An arginine on a helix near the start of the target sits beside a site otherwise built largely from the chain's last stretch. The target is a nucleotidyltransferase domain-containing protein from Halarsenatibacteraceae, possibly just one domain of it, and the binder is an antibody Fv. All structures and binding effects here come from computation, with no measurement behind them.

Target sequence: MDKEKALEVTREYAKIVTKHFSVKEVVLYGSFAEDRAREYSDIDVAVIVDKLERDILDAQTLLFRLRHEVDVRIEPVLLEAGKDKSGFLEEVLKTGIKVYSSEISVE

Starting design: VH: QVQLQQSGPELVRPGVSVKISCKGSGYTFTDYLMHWVKQSHAESLEWIGVINPGNGRTNYNQKFKDKATMTVDISSSTAYLELARLTSEDSAIYYCARSSKYEFAFDYWGQGTLVTVSS VL: DIVMTQTPKFLLVSAGDKVTITCKASQSVNYGITWYQQKPGQSPKLLIYYTNIRYAGVPDRFTGSGYGTDFTFTISTVQAEDLAVYFCQQDYGTPFTFGGGTKVEIK

Backbone model:
């Protein structure tokens, strides 16, 4: 799998996820975004929301189930804007590729 | 085969308005965003804004907020750009260009519409 | 607004030469750089998006690289049909902004 395919898979995942969540951004991060992916690399996808309107465990469970509609190599993480104690969200936004933005898509 | 077909050239006097059309074919019109781009010179491209045909919402470059109005007619798969109170500085080629909602590169462009404002 | 500074403005080259065009963003755009080719009398055409991914049907002599603020577009072996103006564009944030273009002529 190459970066172009990973981006395609991430776009398809974003299409599905945006039907279930009010999403601020979807970001491809990790090895594919940084051009260091290997044959068996996971497709790391951050789903960023402004405000989570449901239980976080239920939301994460739904994100994992939705990958079966696209590609099981997707490793989703749910992130809430403004709640970044570890700096992980900041790192994802710094190094990742923005695949979806509600501001740009005028959703 | 995706195609964006724009309306023909406009030669107008200062102070009038023009409305440019861009008809999309060969794809589902409401699944993609429509952008408008101004080319004043061979090396001068400016993004005017984007409209989402699925909901009619827009995001304008602030530079063009008082000049440009973007609309769509879903039934005819046509996007429109209206330019108000034209001056010589509005003389340019205007392009429509589409992107997906999930990848913002402009993969298809219209042929361009030349607008000439002369006194 | 994110200012895109594109250099050089003009290149006169021989067929077979390597062409290198740079774009510098006034702030980080991560990988959100797209390159367009505009041949005389034509609309722009998409060549490269997400910094280094060639659009379908684009010859492999066209390549892109970079991250953050500094980006490079290369034609490894320029051909006569490559006579055009080349533009970079950032699509990381609105308003989208273009470089000032590079006119490539073949002697």
């Amino acid at each position: 799998m190459d970066k172009e395919k990973a981006l395609e898979v991430t776009r398809e995942y974003a299409k599905i996820v945006t039907k279930h969540f009010s999403v601020k951004e979807v970001v491809l991060y990790g090895s594919f975004a940084e051009d260091r992916a290997r044959e068996y690399s996971d497709i790391d996808v951050a789903v960023i929301v402004d405000k989570l309107e449901r239980d976080i465990l239920d939301a994460q469970t739904l994100l994992f189930r939705l990958r079966h509609e696209v590609d099981v190599r997707i490793e989703p993480v749910l992130l809430e804007a403004g709640k970044d104690k570890s700096g992980f969200l900041e790192e994802v936004l710094k190094t990742g590729i923005k695949v979806y933005s509600s501001e740009i898509s005028v959703e | 085969q995706v195609q964006l077909q724009q309306s023909g050239p406009e030669l107008v006097r200062p102070g009038v308005s023009v409305k440019i059309s861009c008809k999309g074919s060969g794809y589902t019109f409401t699944d993609y965003l429509m952008h408008w781009v101004k080319q004043s010179h061979a090396e001068s491209l400016e993004w005017i804004g984007v409209i989402n045909p699925g909901n009619g919402r827009t995001n304008y470059n602030q530079k063009f907020k008082d000049k440009a109005t973007m609309t769509v007619d879903i039934s005819s798969s046509t996007a429109y750009l209206e330019l108000a109170r034209l001056t010589s500085e509005d003389s340019a080629i205007y392009y429509c260009a589409r992107s997906s909602k999930y990848e913002f590169a402009f993969d298809y462009w219209g042929q361009g519409t030349l607008v000439t404002v002369s006194s | 607004d994110i200012v895109m500074t594109q250099t050089p403005k003009f290149l006169l080259v021989s067929a077979g030469d390597k062409v290198t065009i740079t774009c510098k963003a006034s702030q980080s755009v991560n990988y959100g750089i797209t390159w367009y080719q505009q041949k005389p009398g034509q609309s722009p055409k998409l060549l490269i998006y997400y910094t280094n991914i060639r659009y379908a049907g684009v010859p492999d002599r066209f390549t892109g690289s970079g991250y953050g603020t500094d980006f490079t577009f290369t034609i490894s072996t320029v051909q006569a049909e490559d006579l055009a103006v080349y533009f970079c564009q950032q699509d990381y944030g609105t308003p989208f902004t273009f470089g000032g273009g590079t006119k490539v002529e073949i002697k």

That arginine is R11. The site also takes in a strand from I97 to Y100 and the tail ending at E107. Antibody residues are always marked heavy or light and numbered sequentially along each chain; unmarked residues are the target's. Each mutant is compared with the working design, the best so far.

## Mutant 1

What happens with heavy N52M and light F96W?

Prediction: The modelled interface deteriorates. Heavy N52, in CDR-H2, hydrogen-bonds to E107 and the S105 backbone while resting against V106, and methionine cannot replace its amide. Light F96, in CDR-L3, lies against I104, where tryptophan may be too bulky. The mutant has no reliable pose, so both explanations are inferences.

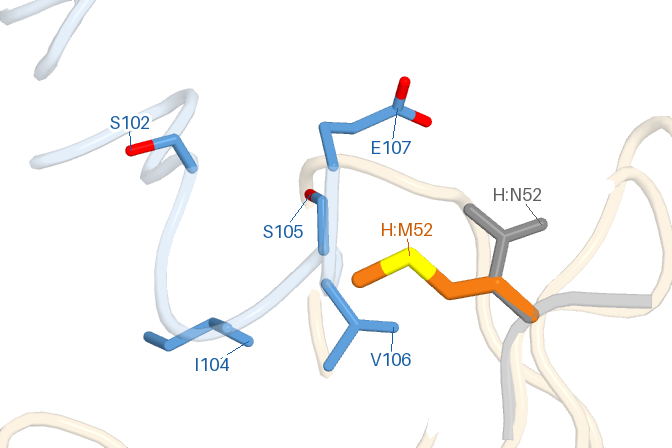
Heavy N52M overlaid on the earlier pose near S105, V106 and E107, with the old side chain gray, the new one orange and target residues blue. Here and below, any dashes link polar atoms that lie close in one sampled model; some don't hold up in repeat predictions, and the text doesn't count them.

## Mutant 2

How do heavy E103F and light Y31F fare?

Prediction: The pair is expected to reduce affinity, and its placement is uncertain. Heavy E103, in CDR-H3, forms a salt bridge with R11 that phenylalanine cannot make. Light Y31, in CDR-L1, covers A33 and I97 and hydrogen-bonds to the A33 backbone; its swap keeps the ring but removes the hydroxyl. Either loss could matter.

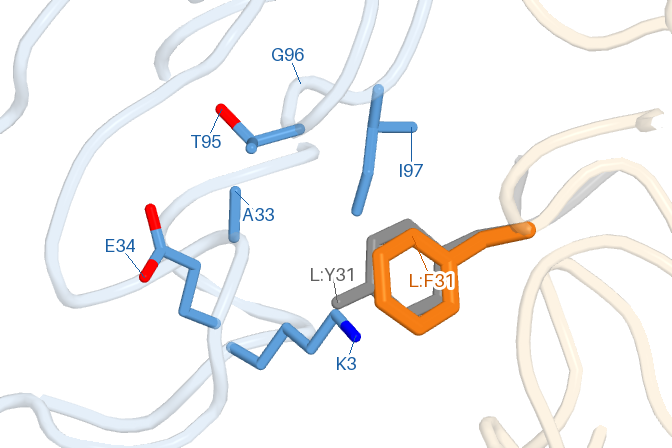
Light Y31F on the earlier pose, near A33 and I97.

## Mutant 3

What do light Y50F and light I53L do in CDR-L2?

Prediction: The predicted effect is negative. Light Y50 nestles against L7 and I97, and light I53 against E4 and L7. Both replacements could still offer nonpolar contact, and with no dependable pose the decline goes unexplained.

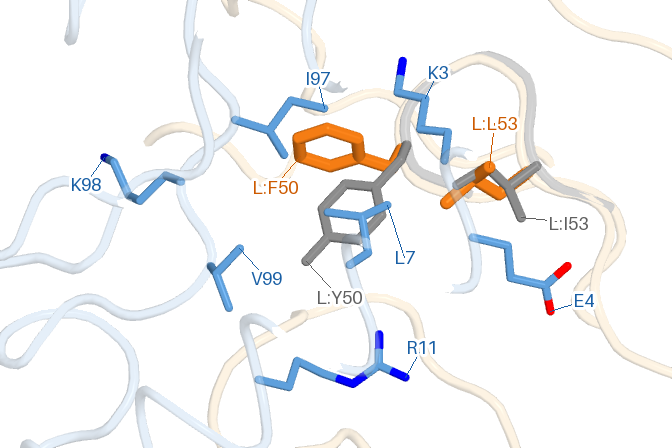
Light Y50F and light I53L on the earlier pose, around E4, L7 and I97.

## Mutant 4

What about heavy N52V with light F96I?

Prediction: Affinity is expected to fall, and the model settles on no clear arrangement. Valine cannot hydrogen-bond to the target's tail as heavy N52 does, while isoleucine may reach I104 less well than the ring of light F96.

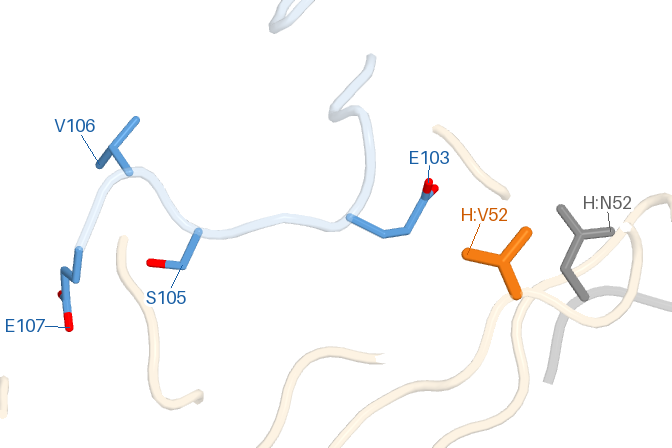
Heavy N52V beside S105, V106 and E107.

## Mutant 5

How does the design respond to heavy V50I and light Y92N?

Prediction: The modelled interface deteriorates, leaving no trustworthy pose. Heavy V50, in CDR-H2, only grazes I104 and V106. Light Y92, in CDR-L3, lies against K98 and hydrogen-bonds to it through its own backbone. Asparagine retains that backbone but lacks a ring, which may help support the contact.

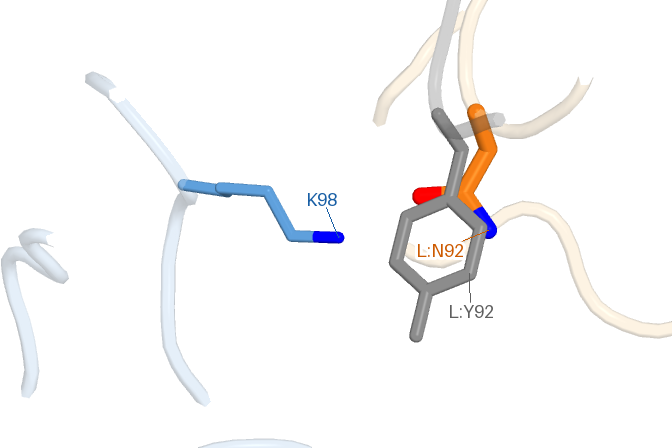
Light Y92N next to K98.

## Mutant 6

And heavy F104I with light Y92N?

Prediction: The predicted effect is again negative, with the pose unresolved. Heavy F104, in CDR-H3, presses against Y100 and I104, and isoleucine offers a smaller nonpolar surface. Light Y92N is shared with the previous mutant, making it a suspect, though neither mutant isolates it.

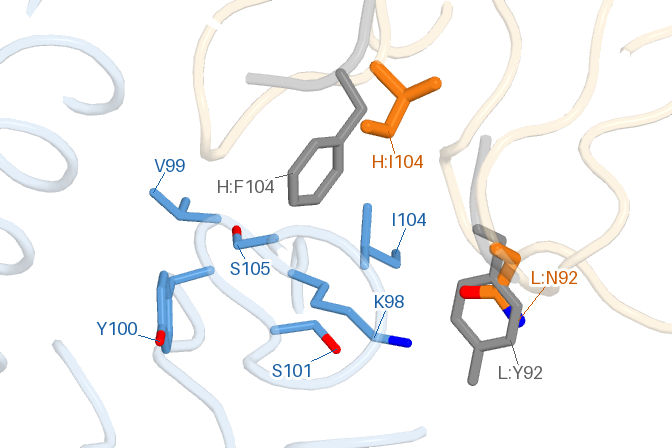
Heavy F104I and light Y92N on the earlier pose, near K98, Y100 and I104.

## Mutant 7

What follows from light I53V and light T94L?

Prediction: The modelled interface improves greatly. Light T94, in CDR-L3, scarcely reaches E103 and I104, whereas leucine sits against both, plausibly adding nonpolar burial. Light V53 keeps the contact with E4 but gives up L7.

Elsewhere, heavy V50 and heavy R57 settle against V106, and light N52 hydrogen-bonds to K3. The heavy K101 salt bridge to E107 and the light Y31 bond to A33 disappear. Credit cannot be divided between the swaps, and both enter the working design.

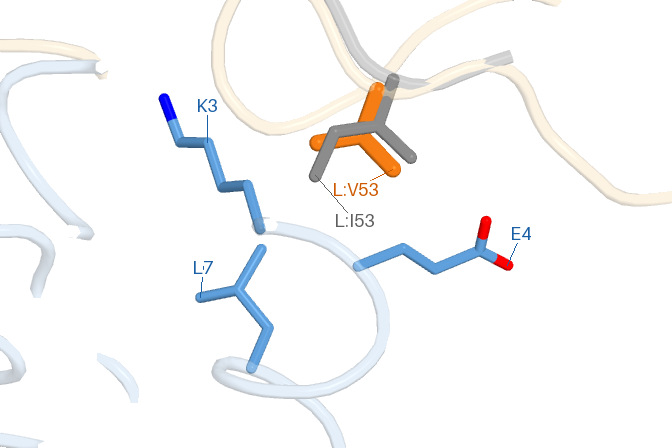
Light I53V beside K3, E4 and L7.

## Mutant 8

What is the effect of light Y31V and light Y50D?

Prediction: They are expected to reduce affinity sharply, and no credible pose emerges. These tyrosines both contact I97, with light Y31 also meeting A33 and light Y50 meeting L7. Shortening one and charging the other probably leaves this nonpolar patch poorly covered.

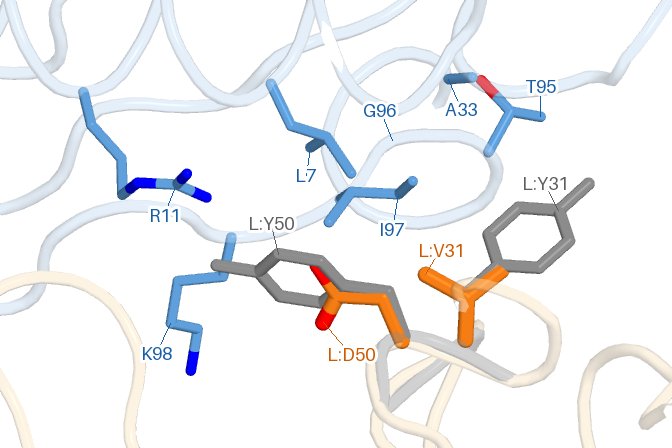
Light Y31V and light Y50D on the earlier pose, near L7, A33 and I97.

## Mutant 9

How do light Y92N and light L94D play out in CDR-L3?

Prediction: The predicted effect is strongly negative, and the antibody cannot be placed with confidence. The ring beside K98 goes, as does the leucine against E103 and I104. Aspartate likely suits neither of those neighbours, since one is also acidic and the other nonpolar.

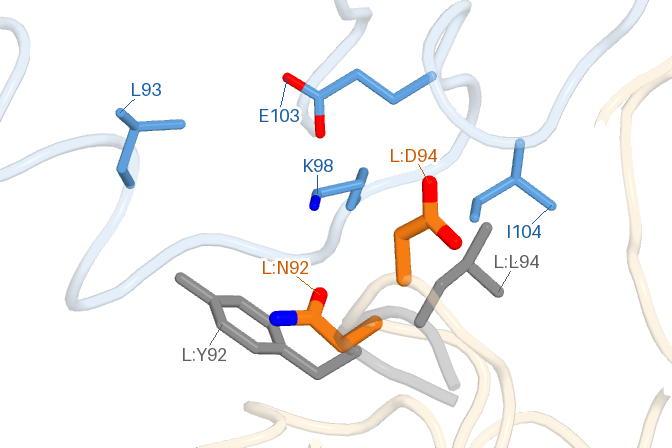
Light Y92N and light L94D near K98, E103 and I104.

## Mutant 10

What comes of heavy N52W and light F96Y?

Prediction: The modelled interface deteriorates severely, with no settled pose. Tryptophan is unlikely to reproduce the compact hydrogen bonding of heavy N52 to S105 and E107. Tyrosine at light 96 may also bring an unwelcome hydroxyl near I104.

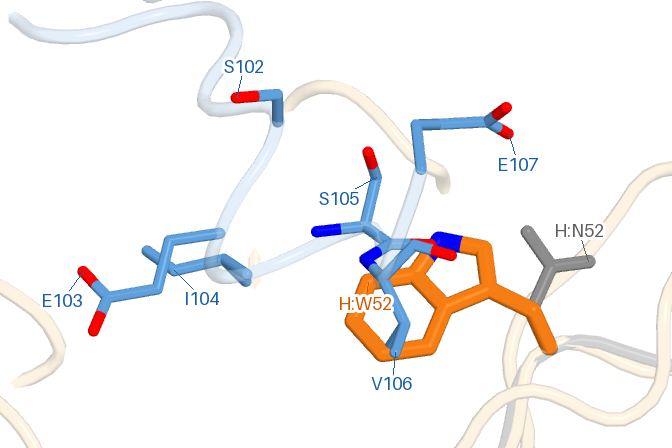
Heavy N52W on the earlier pose, beside S105, V106 and E107.

## Mutant 11

What do heavy S99Q and heavy S100D bring to CDR-H3?

Prediction: The pair is expected to enhance affinity substantially. Neither serine has a lasting target contact; heavy Q99 now brushes I104, and heavy D100 brushes R11. Light Y50 gains a hydrogen bond to the K98 backbone, while light Y67 eases off K94 and light L94 off E103.

Such faint new contacts hardly explain the gain, though attraction between aspartate and R11, or a better loop shape, may contribute. Both swaps are carried forward.

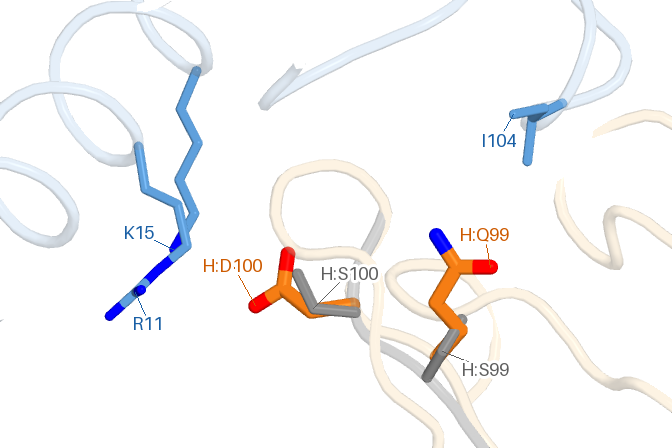
Heavy S99Q and heavy S100D near R11, K15 and I104.

## Mutant 12

Where do heavy F104I and light Y92F lead?

Prediction: The predicted effect is positive. Heavy I104 keeps the phenylalanine's contacts with K98, V99 and I104 but lets go of Y100 and S101. Light F92 preserves the bond from its backbone to K98. Heavy L33 now meets I104, light V53 meets L7 and light L94 regains E103, while heavy V50 leaves V106.

The interface may simply seat better. Heavy F104I also appears in mutant 6, which hints that the ring at light 92 matters, although the backgrounds differ. Both swaps join the working design.

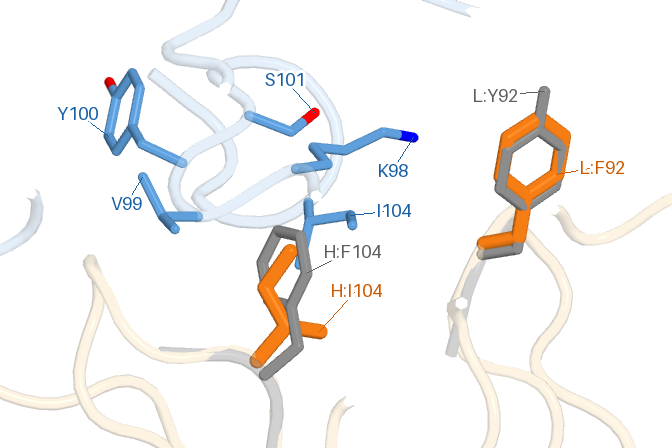
Heavy F104I and light Y92F near K98, V99, Y100 and I104.

## Mutant 13

What happens in CDR-H2 with heavy I51V and heavy N59S?

Prediction: The modelled interface is essentially unchanged. Heavy I51 only skims V106, and valine makes no persistent contact. Heavy N59 skims E103 and V106, and serine just V106. Such marginal contacts seem to count for little, and neither swap is kept.

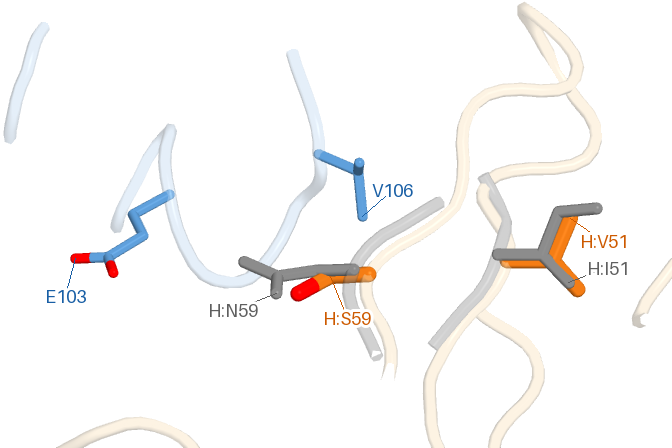
Heavy I51V and heavy N59S near E103 and V106.

## Mutant 14

How do heavy N52A and light N30F turn out?

Prediction: A large drop in affinity is expected. Heavy A52 merely grazes S105 and V106, without the asparagine's hydrogen bonds. Light F30, in CDR-L1, still rests on K94 but loses the bond to the L93 backbone. The bonds from heavy N55 to V106 and light Y50 to K98 also vanish. New packing of heavy E103 on R11 apparently cannot offset the lost polar network.

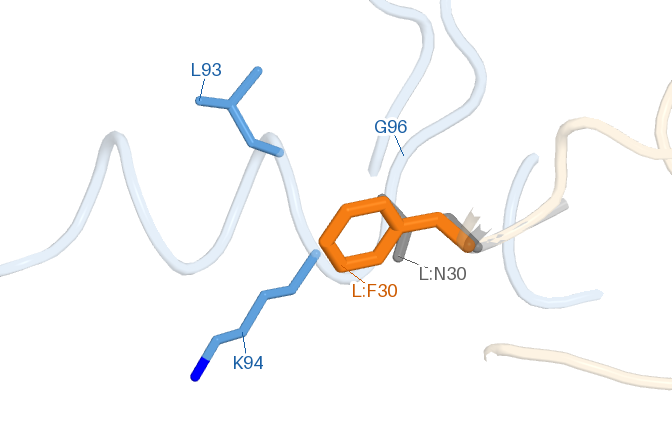
Light N30F beside L93, K94 and G96.

## Mutant 15

What about light Y50F with light F96I?

Prediction: The modelled interface deteriorates markedly. Light F50 still covers L7 and I97 and adds V99, but has no hydroxyl to bond with the K98 backbone. Light I96 loses steady contact with I104. Either loss could be responsible, and the extra packing does not appear to compensate.

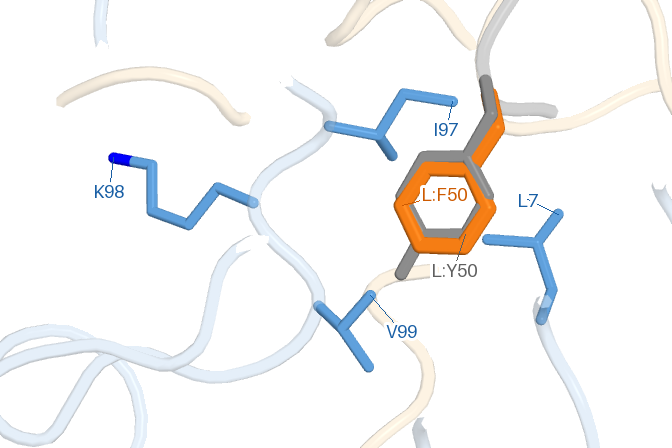
Light Y50F among L7, I97, K98 and V99.

## Mutant 16

What results from light V53L and light L94Y?

Prediction: The predicted effect is heavily negative, with the pose in doubt. Light V53 fits against K3 and L7, and light L94 against E103 and I104. Both replacements are larger, so crowding is possible. Leucine at light 53 also features in mutant 3, where it replaces the equally sized isoleucine, so shape may matter too.

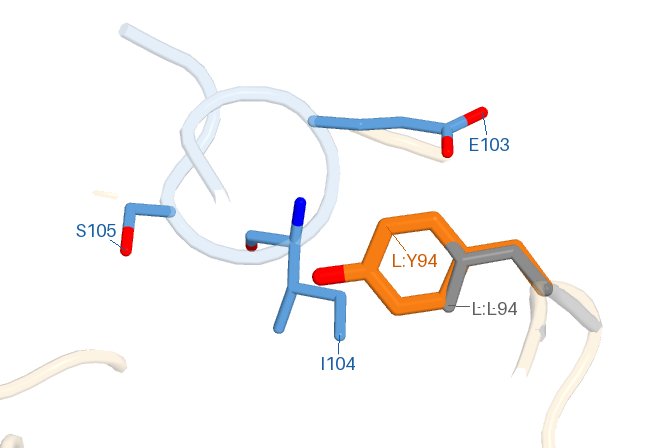
Light L94Y on the earlier pose, near E103, I104 and S105.

## Mutant 17

How do heavy R57P and light Y50D fare?

Prediction: They are expected to reduce affinity greatly, and no convincing pose remains. Heavy R57 hydrogen-bonds to the E107 backbone; proline has no donor and may distort CDR-H2. Aspartate at light 50 probably neither covers L7 and I97 nor reaches the K98 backbone.

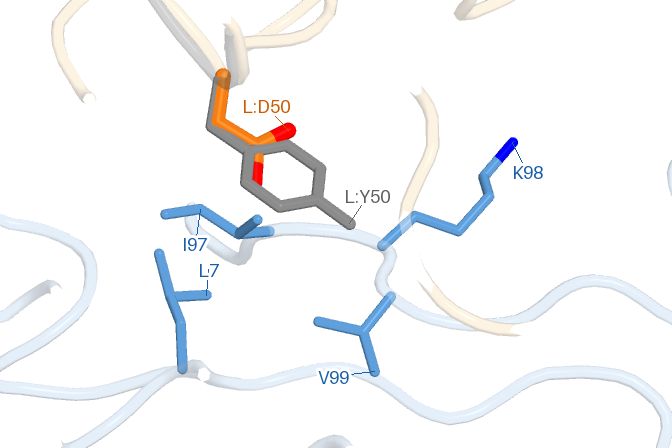
Light Y50D on the earlier pose, near L7, I97 and K98.

## The best design

Mutant 12 is the best overall, carrying heavy S99Q, S100D and F104I with light I53V, Y92F and T94L. Its modelled interface is confidently placed and far better than the starting one.

Final design: VH: QVQLQQSGPELVRPGVSVKISCKGSGYTFTDYLMHWVKQSHAESLEWIGVINPGNGRTNYNQKFKDKATMTVDISSSTAYLELARLTSEDSAIYYCARQDKYEIAFDYWGQGTLVTVSS VL: DIVMTQTPKFLLVSAGDKVTITCKASQSVNYGITWYQQKPGQSPKLLIYYTNVRYAGVPDRFTGSGYGTDFTFTISTVQAEDLAVYFCQQDFGLPFTFGGGTKVEIK

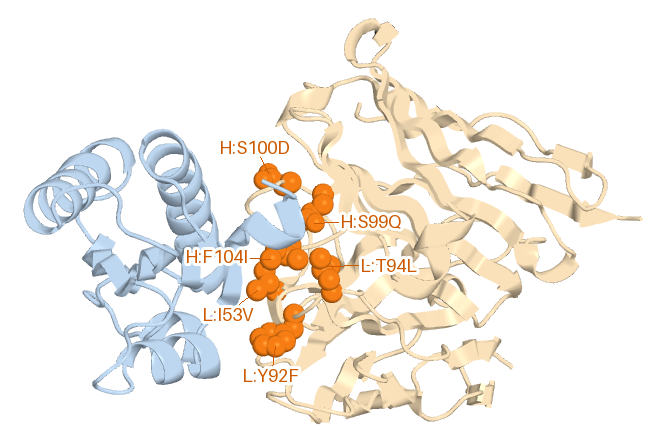
The whole final complex, with the target pale blue, the binder pale orange and side chains that differ from the start as orange spheres.

## What this target wants

The predictions favor acidic side chains facing R11: in the final model, heavy D100 and heavy E103 both form salt bridges with it, and heavy Y102 lies alongside. At the tail they favor polar partners, with heavy N52, N55 and R57 supplying hydrogen bonds and heavy K101 pairing with E107. Light N30 similarly bonds to the L93 backbone.

Around I104, the favored residues are nonpolar: isoleucine at heavy 104, leucine at light 94 and phenylalanine at light 96. Along the strand, the models prefer tyrosines at light 31 and light 50 over I97, the latter also bonding to the K98 backbone, and an aromatic ring at light 92. A compact valine at light 53 suits the helix at K3 and L7.

The predictions argue against nonpolar replacements for heavy N52, aspartate at light 50 or light 94, asparagine at light 92, and larger residues at light 53, 94 or 96. Since every mutant pairs its swaps, these preferences for individual positions remain inferences.